Mutating a minibinder against a bacterial molybdopterin dehydrogenase

The binder covers a mixed surface on this bacterial molybdopterin dehydrogenase: hydrophobic side chains on strands and short helices, a glycine-rich loop, and several exposed arginines. It is an 88-residue helical minibinder that makes most of its contacts through helix 3. Every structure and effect described here comes from computational prediction, not measurement.

Target sequence: MKPASFSFLAPSSLKAVVEAMAEHGEDARILAGGQSLVPLMNLRLSRPEVLISINRCDELDFVRVDDDHLVVGALVRQIDAENHPLVRTECPLLAKALPHVGLPATRNRGTVCGSLAHCDPLAELPAVALALEADLVLTSASGDRVVPAADFFVTDLTTSIEPEEVVAAVRFKRQDPGERSALLEITNGGHSFAVGGVAMRWAMAEGACTMARMAAFGVGSVAQRLVAAEAQLVGSDLGTVAVAAAAALAREEVSPTGDIHADADYRRHFVGVLLERGLLEGEGE

Starting binder sequence: SKLAELLMELAEDKEFRKKFGEENGMSEELADDFIEDVLDQVLQLIDEKGSEKALKLMKKFVEDNSDDSENILANLFKAFIQQVEEKS

Backbone model:
Amino acid sequence: MKPASFSFLAPSSLKAVVEAMAEHGEDARILAGGQSLVPLMNLRLSRPEVLISINRCDELDFVRVDDDHLVVGALVRQIDAENHPLVRTECPLLAKALPHVGLPATRNRGTVCGSLAHCDPLAELPAVALALEADLVLTSASGDRVVPAADFFVTDLTTSIEPEEVVAAVRFKRQDPGERSALLEITNGGHSFAVGGVAMRWAMAEGACTMARMAAFGVGSVAQRLVAAEAQLVGSDLGTVAVAAAAALAREEVSPTGDIHADADYRRHFVGVLLERGLLEGEGE
Amino acid sequence: SKLAELLMELAEDKEFRKKFGEENGMSEELADDFIEDVLDQVLQLIDEKGSEKALKLMKKFVEDNSDDSENILANLFKAFIQQVEEKS
Repeated sequence: MKPASFSFLAPSSLKAVVEAMAEHGEDARILAGGQSLVPLMNLRLSRPEVLISINRCDELDFVRVDDDHLVVGALVRQIDAENHPLVRTECPLLAKALPHVGLPATRNRGTVCGSLAHCDPLAELPAVALALEADLVLTSASGDRVVPAADFFVTDLTTSIEPEEVVAAVRFKRQDPGERSALLEITNGGHSFAVGGVAMRWAMAEGACTMARMAAFGVGSVAQRLVAAEAQLVGSDLGTVAVAAAAALAREEVSPTGDIHADADYRRHFVGVLLERGLLEGEGE
Repeated sequence: SKLAELLMELAEDKEFRKKFGEENGMSEELADDFIEDVLDQVLQLIDEKGSEKALKLMKKFVEDNSDDSENILANLFKAFIQQVEEKS
């Protein structure tokens, strides 16, 4: 009987990565920027495995504009995206969210794509991806699969990625000039991470809301678009009545469960409060 | 944060990296890449879930793979856990 063993590969191109994944099939796992560690930690590994790193793939270290999307490669660190001029000009919502992500001591090591692939219910970036109508570029030896963020986040720590795929990039929809943006969250006082929050962007023309996109995090197994609340705001003047109605719909749309950080009733409440506060703060800009 | 500091201290130790590579059949350069990749993901896990949860997950993984002494990920987690237990 062959003894169980592991091998580790660090190819220098994405092509070499996906070719190695195809060669080793079910025995291969990606180890990169947070994309695969938690799924690996939940598996009992009983046969030889090949762990494949993407960290030498310099071609994945980029931020660029491609038509109406801002594209962020899989090796882009959260701190580098936070400081990137294209992120600030093209996706202000993302720029506002990145300072909230991670801890000061470790912020320079996490990637944007890694946070999305991790799919933590409490993470900010999945909600931002939903509000920016993002796509994930999933690459395999067979080519690319482009998956909307709404179809990528499946449940707690679980995405729709296939075993032979790697997250090569995320594509955020570019924001129009004049859009307003807000990212608000609640922390549990003594903790360094958020209990939940809301990511939102909207536009006004001639006193009326012409577009609204909002997503909550910390409200269930995945971040959630607040589509009923969005619909309530579009066409309104964002006056007190419309905002209160949208907040009420947002509370009804989410189905949180309680945990040691906050109970379900508190989570419903803060979604409404943060929606109202975010619209007020964003309009004041 | 203290967990993150202890893990970075171990990962930067040249004697540890060399010994880990030898014990796991890896060149020194490949061991450095592996240790750095795993460290980056554990640090992200600490940022997102906190130190207590990250340590619990590493311990569970080691337990679940205790029958495979050639599991290089479990071996690295064992070393991380030992560093924390010896220094805290």

Each candidate carries binder mutations made on the incumbent, the best design so far, which at first is the starting binder.

The first candidate is F77M, in helix 5, where the phenylalanine rests against target M41. Predicted binding is about the same, and the incumbent stays. The methionine touches target L37 instead, so one hydrophobic contact probably substitutes for another.

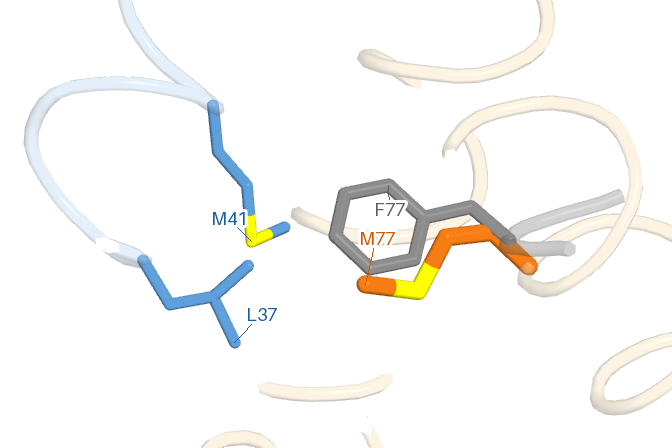
F77M with target L37 and M41, showing the old side chain in gray, the new one in orange and target residues in blue. In every panel, a dashed line is a polar contact in that particular model; the description keeps to bonds found in a majority of the models.

Next come M26L, in a loop, and D33R, in helix 3. Both original residues lie against target F8, and D33 also forms a salt bridge with target R56. The pair is expected to make little difference and is dropped. L26 only grazes F8, while R33 lies along target F8 and R56. Its packing may offset the cost of bringing two positive charges together.

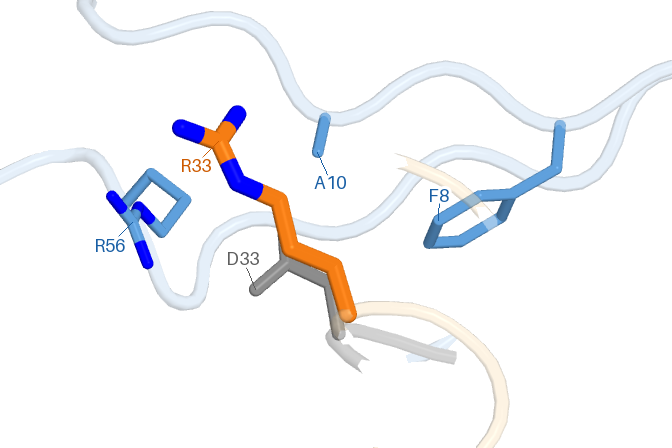
D33R with target F8, A10 and R56.

Q41A shortens a helix 3 glutamine that contacts target L31, A32, G34 and L37 and hydrogen-bonds to the L37 backbone. The candidate is predicted to bind about as well as the incumbent, which stays. Alanine scarcely reaches target L31 and L37, suggesting that the glutamine gives little net benefit despite its contacts.

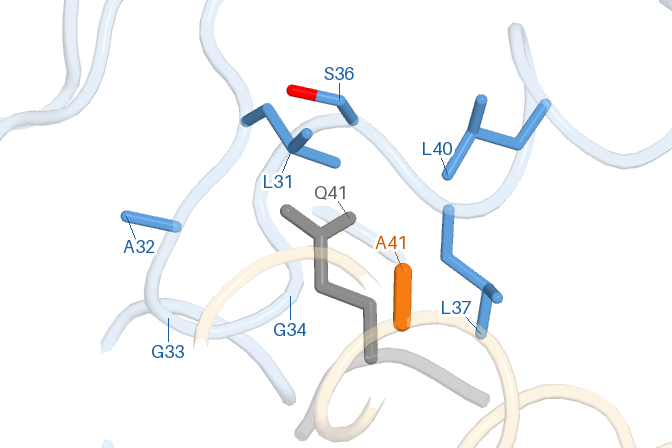
Q41A with target L31, A32, G33, G34, S36, L37 and L40.

L45W enlarges a helix 3 residue that sits against target M41, and E70D shortens a loop residue that skims target P3 through F6. Predicted binding is essentially unchanged, so neither is kept. The tryptophan still meets M41, and D70 forms a salt bridge with target K2. Elsewhere, binder K49 loses its bridge to target D120, so gains and losses may cancel.

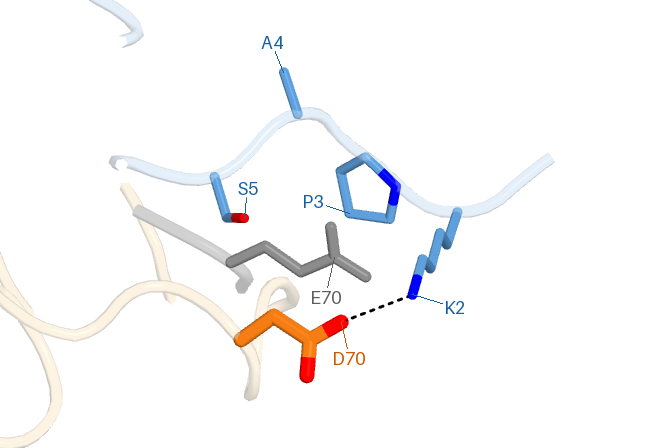
E70D with target K2, P3, A4 and S5.

D33W and N71F introduce aromatic rings where the aspartate contacts target F8 and R56 and where the loop asparagine rests on target F6. This candidate is predicted to bind far worse and is discarded. It cannot be placed reliably on the target, so there are no new contacts to interpret. Either ring might be too bulky for its site.

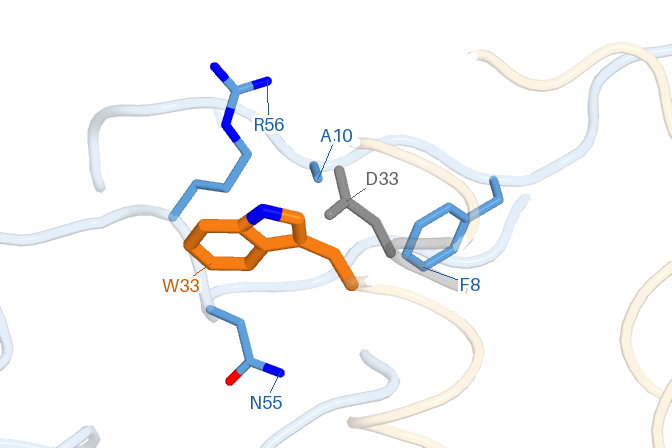
D33W with target F8, A10, N55 and R56.

E48S replaces a helix 3 glutamate that touches and hydrogen-bonds to target H118, close to the negative charge of target D120. The mutation is expected to help, and the candidate becomes the incumbent. Serine keeps the hydrogen bond and settles against D120. The likely gain is the removal of charge repulsion without the loss of a polar partner. Binder Q44 also comes into contact with target H118, and binder E12 pairs with target R109.

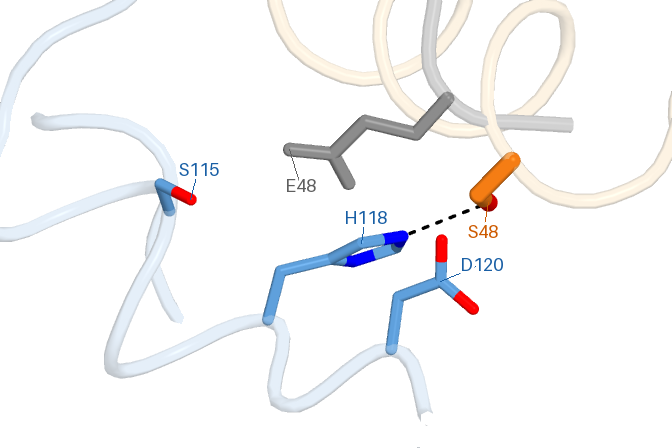
E48S with target S115, H118 and D120.

E36Y and K49A remove two charges from helix 3. In the incumbent, E36 forms a salt bridge with target R109, while K49 pairs with target D156 and leans on target L157. Predicted binding is worse, and both original residues stay. The tyrosine hardly reaches R109, the alanine has no stable partner, and binder E12 also loses its bridge to R109. Lost charge pairing is a plausible cause, though the two effects cannot be separated.

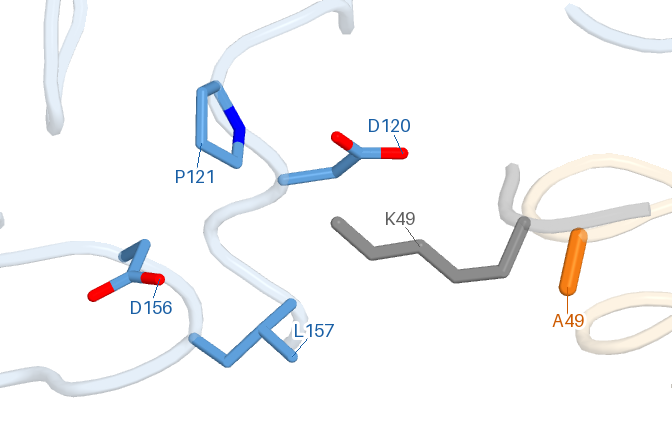
K49A with target D120, P121, D156 and L157.

The next candidate combines E29Y, V42I and N71I. In helix 3, E29 forms a salt bridge with target R56 and V42 grazes target L37; in the loop, N71 rests on target F6. Together the mutations are expected to hurt a great deal, and none is kept. The binder shifts on the target, and its S48 loses the hydrogen bond to target H118. Y29 contacts target A10 and hydrogen-bonds to R56, I42 has no lasting contact, and I71 leaves F6 for a glancing touch on target R47. Both candidates that make position 71 hydrophobic fare poorly, which hints that the asparagine matters, but neither isolates it.

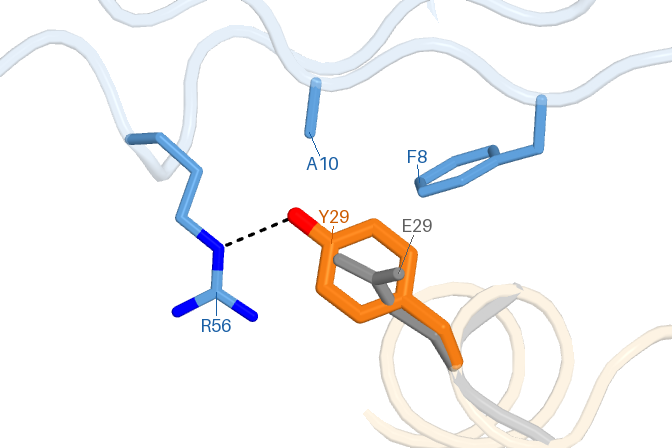
E29Y with target F8, A10 and R56, with the old binder laid onto the new pose.

D37A, Q41E and F61Y arrive together. In helix 3, D37 touches target L31 and A32 and hydrogen-bonds to target S53 and N55, while Q41 bonds to the backbone of target L31 and L37. F61, in helix 4, lies against target M41 and L45. The candidate is predicted to bind better, and all three mutations enter the incumbent.

Binder A37 now fits against target F8 and L31, and Y61 keeps the M41 contact. E41 hydrogen-bonds to the target backbone all along A32, G33, G34, Q35, S36 and L37. Glycine-rich loops leading into a helix often cradle an anion with their backbone NH groups, which could explain why glutamate would suit a position where glutamine and alanine are interchangeable. The alanine at 37 may also suit its hydrophobic neighbours better than aspartate does, so the credit stays with the set.

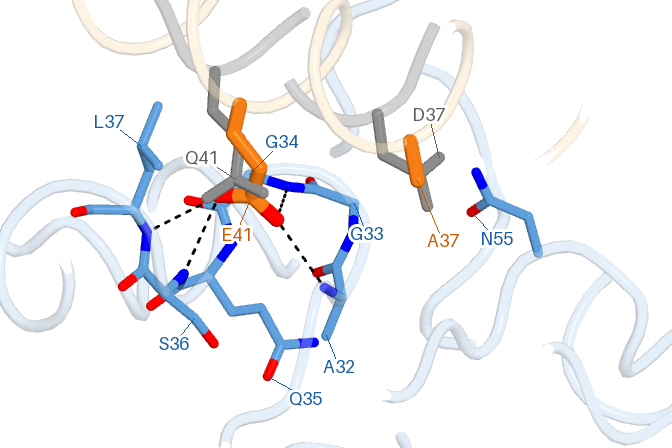
Q41E and D37A with target A32 through L37 and N55.

E36D shortens the helix 3 acid that pairs with target R109. No real change in binding is predicted, and the glutamate stays. The aspartate keeps the salt bridge and adds a backbone hydrogen bond with R109, while binder L45 loses contact with target M41. Charge seems to matter more than length here.

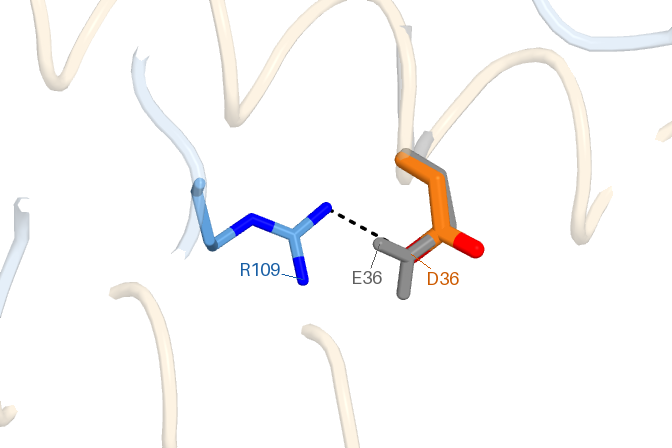
E36D with target R109.

V38E, L57I and D67N alter residues with little direct contact. V38 in helix 3 grazes target L31, L57 in helix 4 grazes target M41, and loop residue D67 has no steady partner. The candidate is predicted to bind worse and is set aside. E38 gains a salt bridge with target R29, I57 meets M41, and N67 remains free. However, binder M58 and Y61 lose their packing on target M41, and binder E41 loses its packing on target L37. The new salt bridge may not repay this disturbance, or the cost of putting a charge beside a hydrophobic patch.

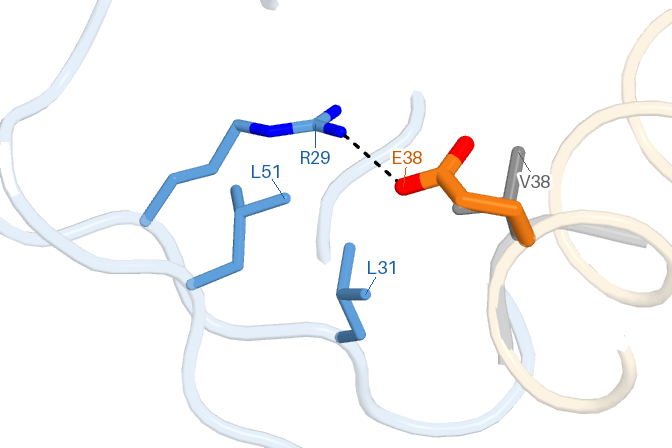
V38E with target R29, L31 and L51.

K49R changes a helix 3 lysine that pairs with target D120 in this incumbent, and E70Q neutralizes a loop glutamate that only brushes target F6 and R47. The expected effect is neutral, so the incumbent holds. R49 pairs with target D156 and touches target L157, apparently trading one salt bridge for another. Q70 remains at the fringe of the interface.

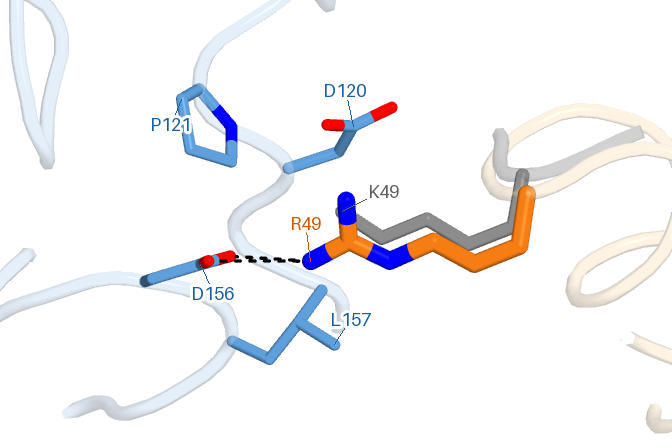
K49R with target D120, P121, D156 and L157.

E36S, A37N and Q44E all lie on helix 3. E36 pairs with target R109, A37 fits against target F8 and L31, and Q44 touches target G34 and H118. The combination is expected to hurt and is not carried forward. S36 hydrogen-bonds to R109 but gives up the salt bridge. N37 bonds to target S53 and N55, as the original aspartate does, but leaves F8. E44 keeps the glutamine's partners, so its contacts reveal no penalty. Weaker charge pairing and lost hydrophobic packing may both contribute.

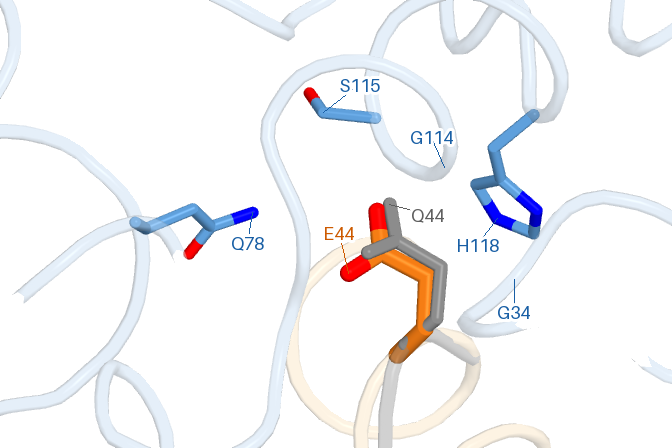
Q44E with target G34, Q78, G114, S115 and H118.

L43M replaces a helix 3 leucine lying against target T106 and R109, and E70I replaces the loop glutamate that brushes target F6 and R47. This candidate is predicted to bind better and takes over as the incumbent. M43 keeps the leucine's partners, while I70 packs against target A4 and S5. A branched hydrophobic side chain may settle on this stretch better than the aspartate and glutamine tried earlier, though the flexible methionine could also supply the gain.

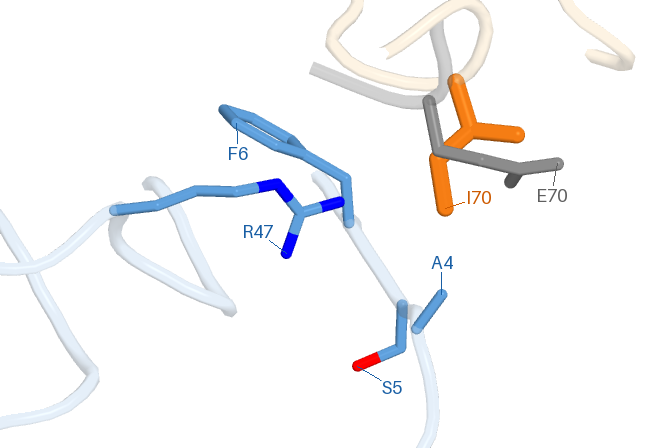
E70I with target A4, S5, F6 and R47.

Another candidate carries L39M, S48D and F77L. In helix 3, L39 lies along target R109 and S48 hydrogen-bonds to target H118 and D120; F77, in helix 5, now has no stable target contact. Predicted binding is far worse, and the incumbent stays. M39 scarcely reaches R109, and L77 only grazes target M41. D48 keeps its bond to H118 but loses the one to D120. Returning an acid to this position probably restores the repulsion that E48S appears to relieve, although the other mutations may share the blame.

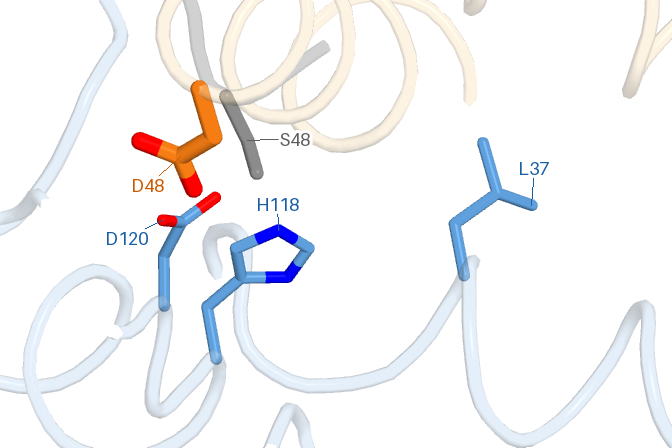
S48D with target L37, H118 and D120.

The best design overall is the incumbent formed by adding L43M and E70I. It differs from the start by D37A, Q41E, L43M, E48S, F61Y and E70I, has a confidently modelled interface, and is predicted to bind far better than the starting binder.

Final binder sequence: SKLAELLMELAEDKEFRKKFGEENGMSEELADDFIEAVLDEVMQLIDSKGSEKALKLMKKYVEDNSDDSINILANLFKAFIQQVEEKS

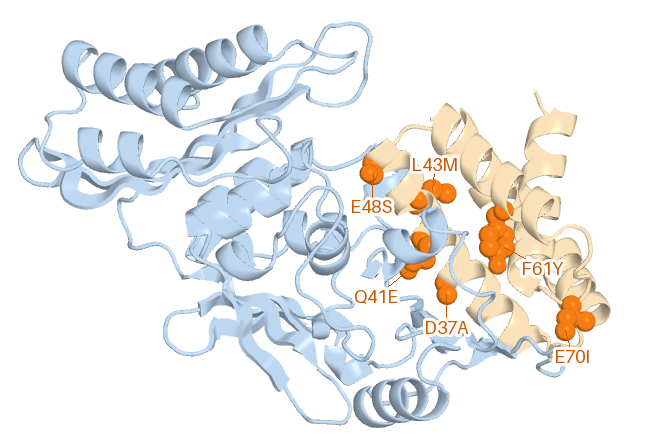
The whole final complex, with the target in pale blue, the binder in pale orange and the side chains that differ from the start as orange spheres.

The predictions favor a binder whose helix 3 matches each part of this surface in turn. Nonpolar side chains at binder positions 26, 30, 34 and 37 cover the patch around target F8, with a small one at 37. Acids at 29 and 33 face target R56, and acids at 36 and 40 face target R109, with 40 also reaching target R77. Glutamate at 41 engages the backbone of the glycine-rich loop. Hydrophobic residues at 39 and 43 lie along target R109, and another at 45 meets target L37 and M41. Beyond that helix, binder I70, N71 and I72 cover target A4 through F6. The clearest preference, and the only gain traced to a single mutation, is a small neutral hydrogen-bonding residue at 48, beside target H118 and D120.

The predictions argue against an acid at binder position 48. Less certainly, because the mutations come in groups, they also argue against large hydrophobic residues at 71, a charge at 38, and removing the acid at 36. A new salt bridge or hydrogen bond does not by itself improve predicted binding, and it needs to be weighed against the packing and charge pairing lost around it.